Researcher: The target is thioredoxin, from bacteria, and the binder is an 80-residue minibinder.
Target sequence: MAAKAVTEHEWEAEVLQSPVPVLVDFWAIWCGPCRLIAPIVEELAVQYAGKLKVLKVDVDKEQNLAIRHGIMSIPTLLLFKNGQVVDQIVGALPKGVIEERVKRHLD
Starting design, the first reference: QPAYPLSFALAARKIRKEFFKELGVPEKEFNEIFSKALDRVYKERREEIYKIKSVEELLNSEEYRKLREYLIEEYEKRLQ

The two are predicted to dock like this:
């Protein structure tokens, strides 16, 4: 899977210190809407390899990451650039909508 | 823009662990059964689910009774 899992102890290095923008998918295995966007997230990870890092946070395992970032519902995609949140995409939206919002922050 | 509230998701997590122990099926199969049951409750009672903020509220809710009912139904379908 091009989209990789990330944990709290990896967060600083993988997300905050990333040299490229990072899209983070907050999800759970039993969440139906989360499963609808999983293929989209994977497609973006392949399509924008080298320009975008794509990571997944399992909220069943990483509750504190979700709470700290103010995640109110799942799926939620957070887009980080230079260690700061630059967009939040809530809910299972079509690929074109998600891609357009992500592309705004890629050079 | 379907989404599950995080408070409901976390409340359901504890209940999910208990049902997994009760059914005794492999984890992949359980996740599929539970996901289908949960999705049925969400589609029928979306507004009510957004009001549930704790495990106690969930356990005392009609949504919990429906979740349990649908879980058994989905499990029984796989036995067929």
């Amino acid at each position: 899977m091009a989209a990789k899992a990330v944990t709290e102890h990896e967060w600083e290095a993988e997300v905050l210190q990333s040299p490229v923008p990072v899209l983070v998918d907050f999800w759970a295995i039993w969440c139906g809407p989360c499963r609808l966007i999983a293929p989209i997230v994977e497609e973006l990870a392949v399509q924008y390899a080298g320009k975008l890092k794509v990571l997944k946070v399992d909220v069943d395992k990483e509750q504190n990451l979700a709470i700290r970032h103010g995640i109110m519902s799942i799926p939620t995609l957070l887009l980080f650039k230079n260690g700061q949140v630059v967009d939040q995409i809530v809910g299972a939206l079509p690929k074109g909508v998600i891609e357009e919002r992500v592309k705004r922050h890629l050079d | 823009q379907p989404a599950y509230p995080l408070s409901f998701a976390l409340a359901a997590r504890k209940i999910r662990k208990e049902f997994f122990k009760e059914l005794g099926v492999p984890e992949k199969e359980f996740n599929e059964i539970f996901s289908k049951a949960l999705d049925r409750v969400y589609k029928e009672r979306r507004e009510e689910i957004y009001k549930i903020k704790s495990v106690e509220e969930l356990l005392n809710s009609e949504e919990y009774r429906k979740l349990r009912e649908y879980l058994i139904e989905e499990y029984e379908k796989r036995l067929q």
Every verdict on binding here is read from computed structures, and nothing has been measured. The first mutant carries A9S and R13Q, both on the binder's first helix. In the reference, A9 packs against the target's W30, while R13 packs on D60, hydrogen-bonds to its backbone and also hydrogen-bonds to Q63. Does the binder become less sticky toward the target?

Modeller: Yes, it is predicted to be far less sticky, so the reference stays. The model no longer places the mutant reliably, which leaves no new contacts to read. A likely factor is charge: R13Q removes a positive side chain beside the acidic D60. A9S changes too, so the blame can't be assigned.

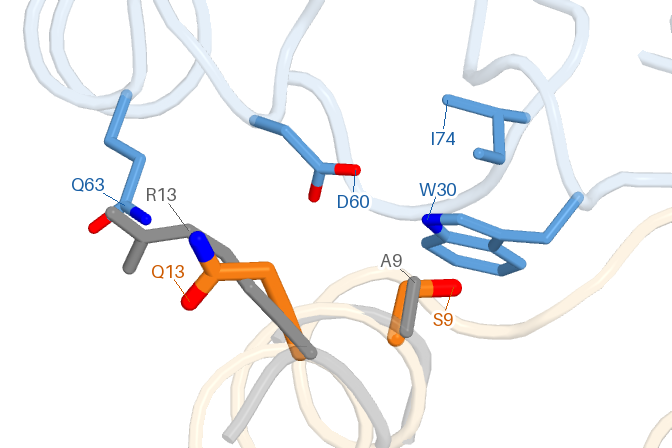
Close-up of A9S and R13Q near the target's W30, D60, Q63 and I74, with the old side chains in gray, the new ones in orange and the target in blue. Only one of the repeated predictions is pictured each time, with dashes for its possible hydrogen bonds; the text counts only contacts that most of the models share.

Researcher: Next, A11L and E22K, also on the first helix. Neither A11 nor E22 has a steady contact with the target. Do these substitutions compromise binding relative to the reference?

Modeller: No, the prediction is an improvement, and this mutant becomes the reference. L11 and K22 still don't touch the target. Elsewhere, L6 gains A66 but loses I71, F8 reaches W30, and the backbone of A9 hydrogen-bonds to Q63. R13 loses its bond to the backbone of D60, and R16 no longer packs on W30. These mixed shifts don't explain the gain.

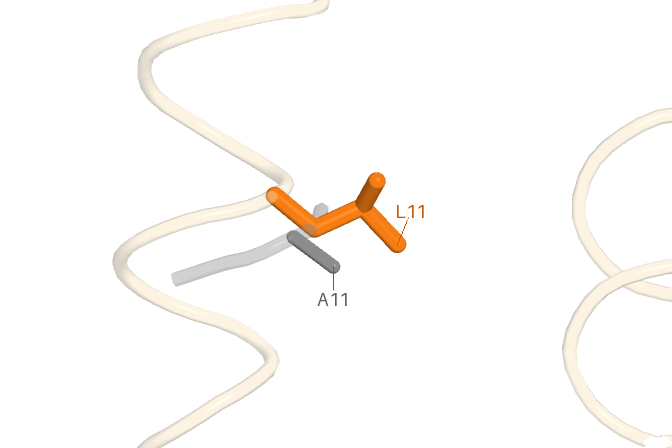
Close-up of A11L, where no target residue is close enough to be drawn.

Researcher: Now L6R with R13Q. L6, at the start of the first helix, packs on V59, A66 and M72 and shares a backbone-to-backbone hydrogen bond with M72. R13 now packs on and hydrogen-bonds to Q63. What do the substitutions do to the interaction?

Modeller: They loosen it severely, according to the prediction, and the reference is unchanged. No dependable placement survives. L6R probably hurts by putting a charged side chain among the hydrophobic V59, A66 and M72, though R13Q may contribute.

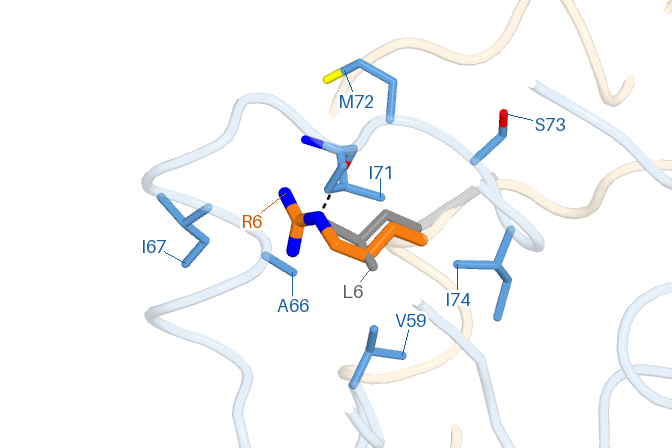
Close-up of L6R near the target's V59, A66, I67, I71, M72, S73 and I74.

Researcher: The next mutant combines P2L, L6F and R16F. P2, in the opening loop, packs on P33 and A92 and has a backbone-to-backbone hydrogen bond with A92. L6 sits as before, and R16 forms a salt bridge with D60. Does this raise binding?

Modeller: It doesn't; predicted binding drops sharply, and the reference holds. The binder can't be positioned with confidence. One plausible cause is that R16F swaps a charge that pairs with D60 for a ring that cannot, but three changes at once leave this open.

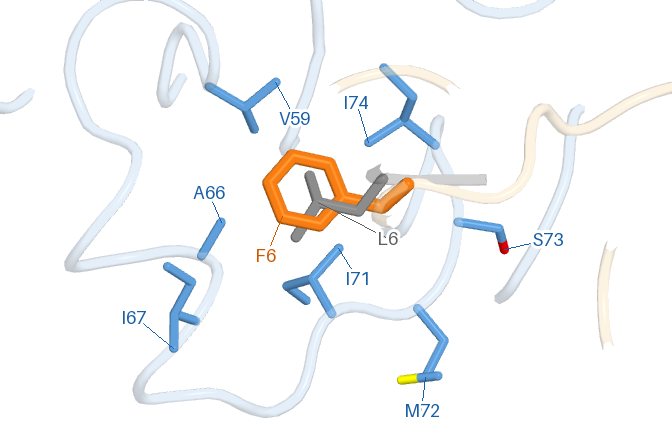
Close-up of L6F near the target's V59, A66, I67, I71, M72, S73 and I74.

Researcher: Take L6F again, now with L38F and D39I on the second helix. L6 keeps its contacts with V59, A66 and M72, L38 packs on W30, and D39 forms a salt bridge with the target's R35. Is the set affinity-enhancing, affinity-reducing or affinity-neutral?

Modeller: Affinity-reducing, by a wide predicted margin, so the reference remains. Again the pose is too uncertain to interpret. D39I removes the negative charge facing R35, which may matter, but the larger rings at 6 and 38 are equally open to suspicion.

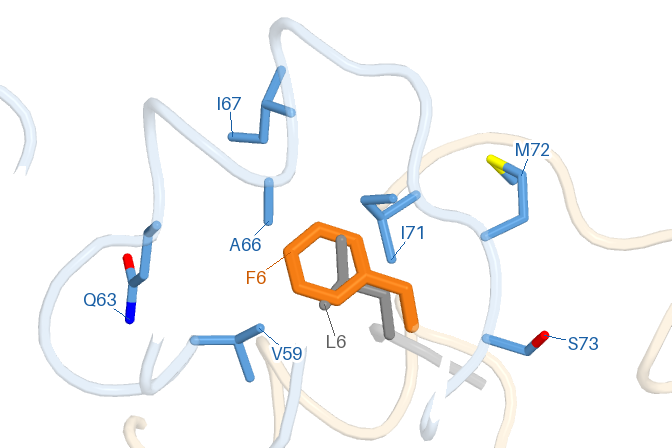
Close-up of L6F near the target's V59, Q63, A66, I67, I71, M72 and S73.

Researcher: Next come Y4E, L10K and F34M. Y4, in the opening loop, packs on W30, C31 and P33 and has a backbone-to-backbone hydrogen bond with I74. L10, on the first helix, packs on Q63, and F34, on the second, packs on W30. What is the net effect on binding?

Modeller: A large net loss in predicted binding; the reference stands. The model finds no trustworthy arrangement for this mutant. Y4E likely contributes, since it replaces an aromatic ring with a negative charge beside W30 and P33. L10K and F34M can't be cleared.

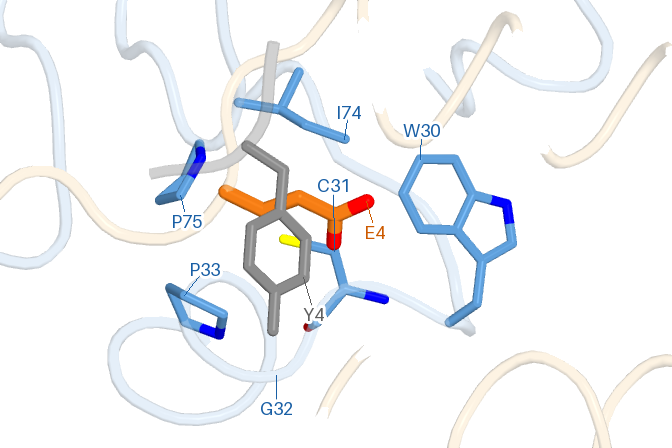
Close-up of Y4E, laid onto the earlier design's pose, near the target's W30, C31, G32, P33, I74 and P75.

Researcher: Now Q1F, L6V and R16N. Q1, at the tip of the opening loop, packs on L93. L6 packs on V59, A66 and M72 and keeps its backbone bond with M72, while R16 has its salt bridge with D60. Does this mutant become less sticky?

Modeller: No, it is predicted to be much stickier, and it becomes the reference. F1 forms a backbone-to-backbone hydrogen bond with A92. V6 keeps the M72 bond and packs on M72, S73 and I74. N16 has no steady contact. A3 gains S73 and I74, and L10 gains D60, while P2 loses P33 and its A92 bond, and F8 loses W30. The contacts don't single out a cause, but the R16 salt bridge appears dispensable in this combination.

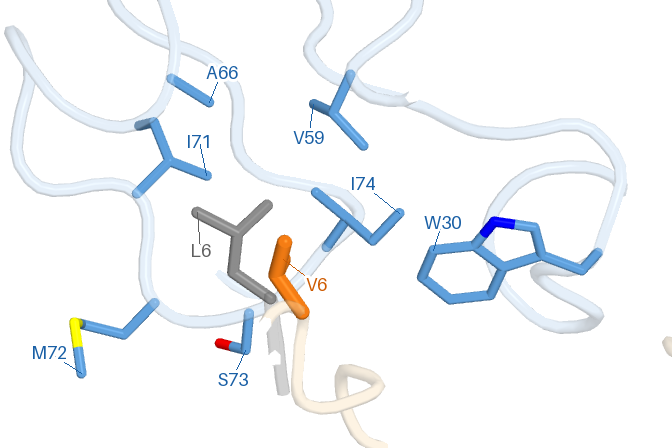
Close-up of L6V near the target's W30, V59, A66, I71, M72, S73 and I74.

Researcher: On that new reference, try F1L, L10M and Y50L. F1 has its backbone bond with A92, L10 packs on D60 and Q63, and Y50, on the third helix, packs on M72 and S73. Is binding compromised?

Modeller: Yes, the prediction is plainly worse, and the reference stays put. L1 keeps the A92 bond and packs on L36. M10 trades D60 for V59 and keeps Q63. L50 has no steady contact, so losing the tyrosine ring is a reasonable suspect, though not an isolated one.

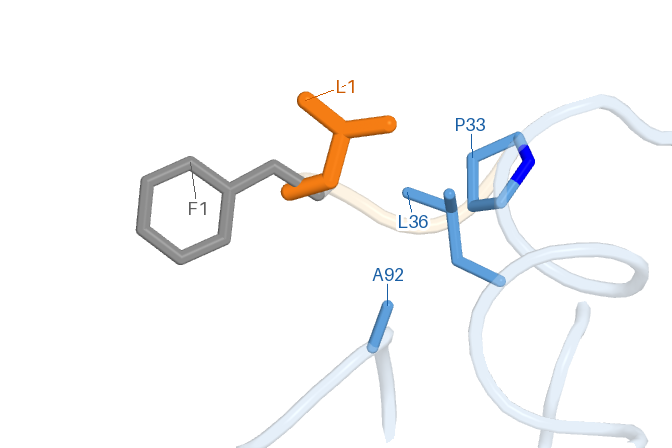
Close-up of F1L near the target's P33, L36 and A92.

Researcher: Now V6L, R40K and I49L. V6 packs on M72, S73 and I74 and has the backbone bond with M72. R40, on the second helix, and I49, on the third, have no steady target contact. What happens to the interaction?

Modeller: It tightens, on the prediction, and this mutant becomes the reference. L6 packs on V59, I71 and I74 and keeps the M72 bond; K40 and L49 still touch nothing. F1 now packs on L93 and P94 but loses its A92 backbone bond, P2 regains P33, and A3 lets go of S73 and I74. Leucine's larger hydrophobic side chain may fill this site better than valine's.

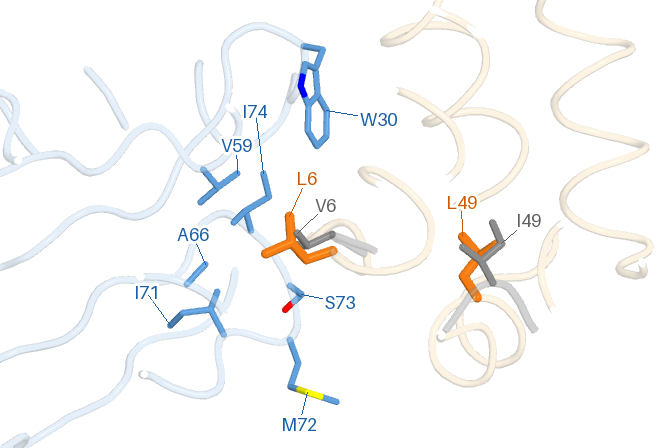
Close-up of V6L and I49L near the target's W30, V59, A66, I71, M72, S73 and I74.

Researcher: Next, A3V, S35L and L38Q. A3, in the opening loop, makes only light contact with S73, I74, P75, V90 and G91. S35, on the second helix, packs on W30 and hydrogen-bonds to its backbone and to R35. L38 packs on W30. Does this raise binding?

Modeller: It doesn't; predicted binding falls heavily, and the reference is kept. V3 packs on S73 and V90, L35 on W30 and R35, and Q38 still on W30. Y4 gains W30, while P2 loses A92. S35L probably costs something because leucine's side chain can't form the two hydrogen bonds that serine had.

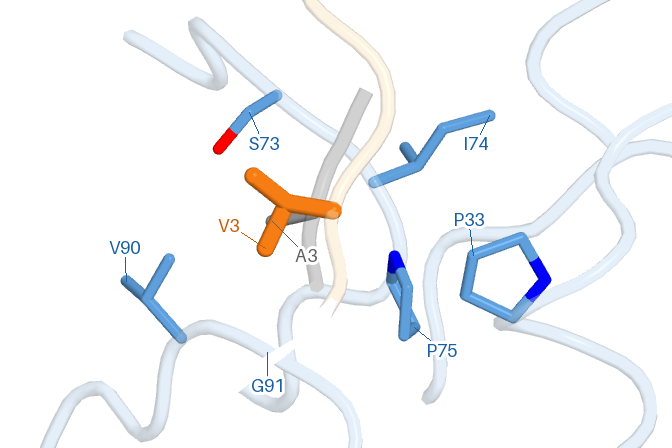
Close-up of A3V near the target's P33, S73, I74, P75, V90 and G91.

Researcher: Consider F1Q, I15E and L59K. F1 packs on A92, L93 and P94. I15, on the first helix, and L59, on the fourth, have no steady contact. How would you categorise the set?

Modeller: Affinity-neutral: the prediction is about level, so the reference isn't replaced. Q1 keeps only L93, and P2 loses its packing on A92. E15 and K59 remain away from the target. The lost hydrophobic contact at position 1 may matter little, or another change may offset it.

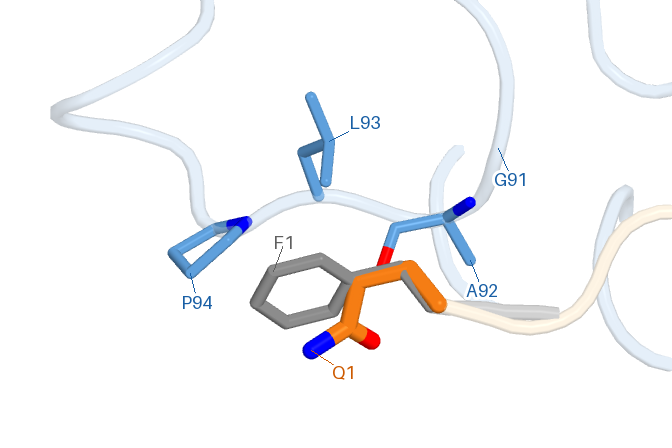
Close-up of F1Q near the target's G91, A92, L93 and P94.

Researcher: Now L6F, R13I and N31Q. L6 packs on V59, I71 and I74 and has the M72 backbone bond. R13 packs on W30 and D60 and forms a salt bridge with D60. N31, on the second helix, packs on I29. What is the net effect?

Modeller: A large net loss in predicted binding, with the reference unchanged. No reliable pose emerges. R13I removes the positive charge paired with D60, a likely contributor, but the other two substitutions remain possible causes.

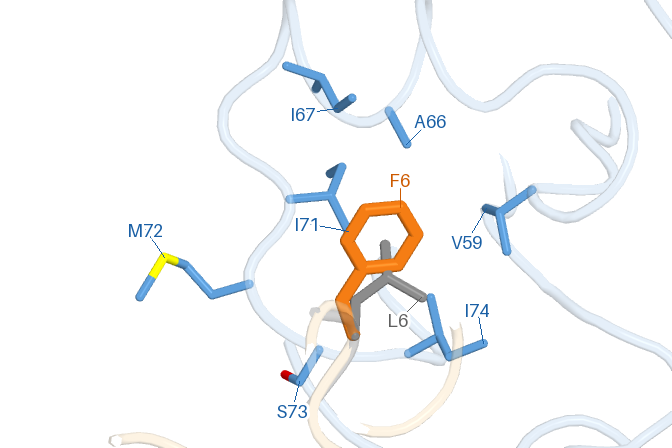
Close-up of L6F near the target's V59, A66, I67, I71, M72, S73 and I74.

Researcher: What about P2L with A3V? P2 packs on P33 and A92 and has its backbone bond with A92, while A3 still makes only light contact with the strand and loops around it. Is this mutant less sticky?

Modeller: Yes, much less sticky by prediction, so the reference continues. L2 keeps P33 and the A92 bond, and V3 packs on S73. Y4 and L10 both gain W30, but F1 loses A92 and P94. The added bulk at 2 and 3 may disturb the loop, yet the contacts don't fully explain so large a drop.

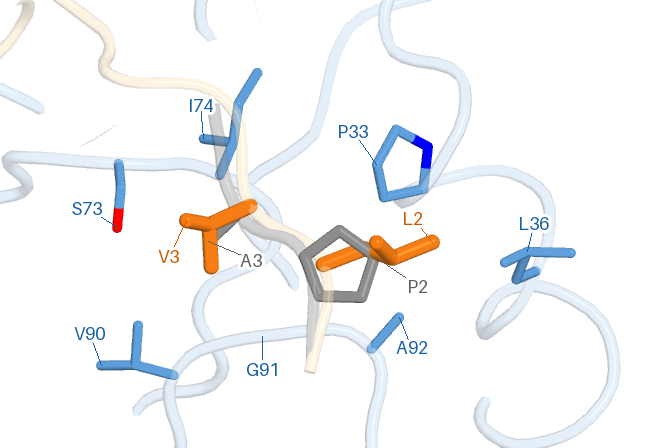
Close-up of P2L and A3V near the target's P33, L36, S73, I74, V90, G91 and A92.

Researcher: Then P2S with F34A. P2 has the same contacts, and F34 packs on W30. Do they compromise binding?

Modeller: Yes, severely, in the prediction; the reference stays. S2 keeps the A92 backbone bond but loses the packing, and A34 touches nothing. Y4 gains W30 and a hydrogen bond to the backbone of G32, and L10 gains W30, without rescuing the mutant. Losing the aromatic ring beside W30 is a likely reason, with P2S a possible partner.

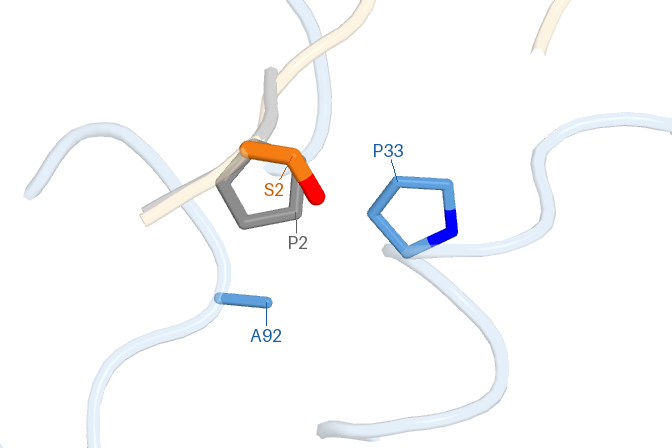
Close-up of P2S near the target's P33 and A92.

Researcher: Next, P2T, Y4F and L6A. P2 is placed as before, Y4 packs on C31 and P33 and has its backbone bond with I74, and L6 packs on V59, I71 and I74 with its backbone bond to M72. What do these do to the interaction?

Modeller: They are predicted to loosen it greatly, and the reference survives. The model can't settle on a pose. L6A leaves a much smaller side chain to cover V59, I71 and I74, which probably hurts, though the three effects are inseparable.

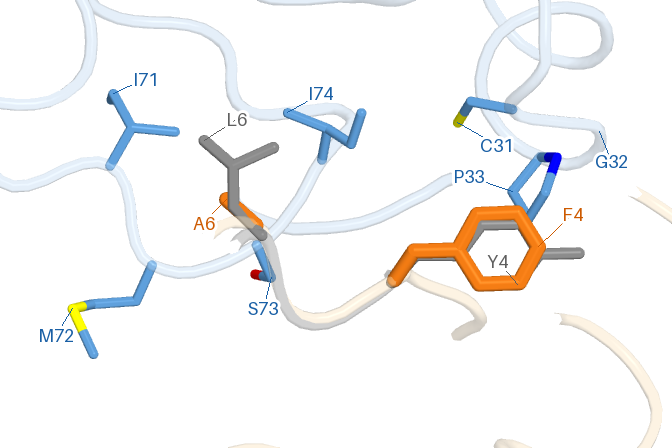
Close-up of Y4F and L6A near the target's C31, G32, P33, I71, M72, S73 and I74.

Researcher: Finally, F1Q with Y50D. F1 packs on A92, L93 and P94; Y50 packs on and hydrogen-bonds to S73. Does this raise binding?

Modeller: It doesn't; predicted binding drops by a large margin, and the reference is retained. Q1 packs on P33 and L36 and has a backbone bond with A92, while D50 has no steady contact. A3 gains S73 and I74, but P2 loses P33 and A92 entirely. Y50D removes both the ring and the hydrogen bond to S73, a plausible cause, though F1Q changes alongside it.

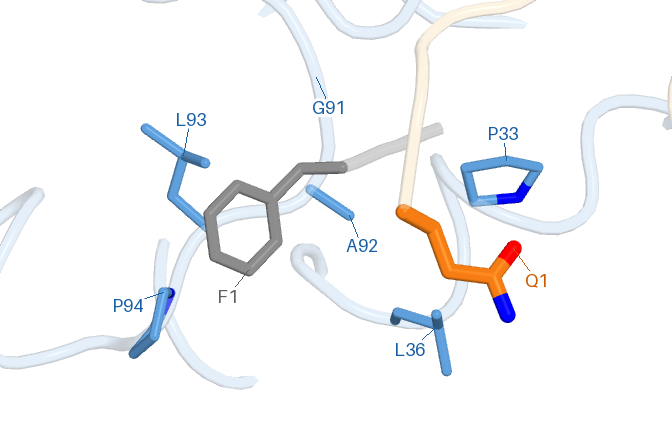
Close-up of F1Q near the target's P33, L36, G91, A92, L93 and P94.

Researcher: Which design is best overall?

Modeller: The mutant that brought in V6L, R40K and I49L, predicted to bind far better than the start. Relative to the start it carries Q1F, A11L, E22K, R16N, R40K and I49L, with leucine restored at position 6.
Final design: FPAYPLSFALLARKINKEFFKKLGVPEKEFNEIFSKALDKVYKERREELYKIKSVEELLNSEEYRKLREYLIEEYEKRLQ

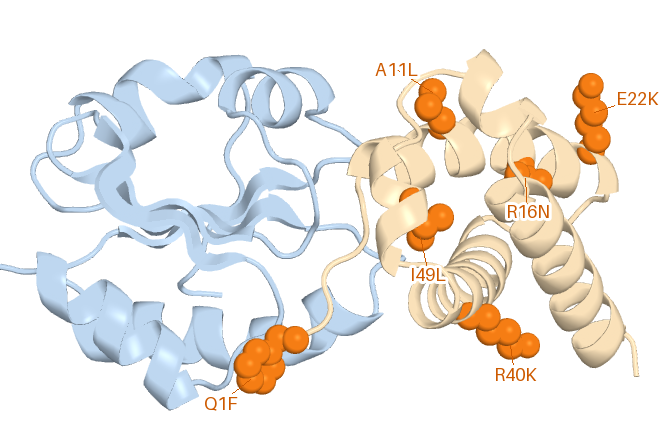
The whole final complex, with the target in pale blue, the binder in pale orange and the side chains that differ from the start as orange spheres.

Researcher: So what does this target want from a binder?

Modeller: The predictions favor a hydrophobic, partly aromatic surface around the target's W30, with a few well-placed polar partners. At position 6, leucine looks best against V59, I71 and I74; valine appears in one improved mutant, while arginine, phenylalanine and alanine appear only in large losses. In the opening loop, keep P2 against P33 and A92, A3 small, and Y4 against C31 and P33. F1 suits A92, L93 and P94, but glutamine's level result makes that preference weak.

Around W30, they favor A9, F34 and L38, plus S35 for its hydrogen bonds. R13 should keep its positive charge near D60, whereas R16 can become asparagine. Y50 should stay aromatic and able to hydrogen-bond to S73. Avoid charge at 4 or 6, added bulk at 3, and loss of the ring at 34 or 50. Most of these changes were made in combination, so treat them as leanings, not proven single-residue effects. The gain from A11L and E22K, neither touching the target, is a reminder that contacts alone don't explain everything.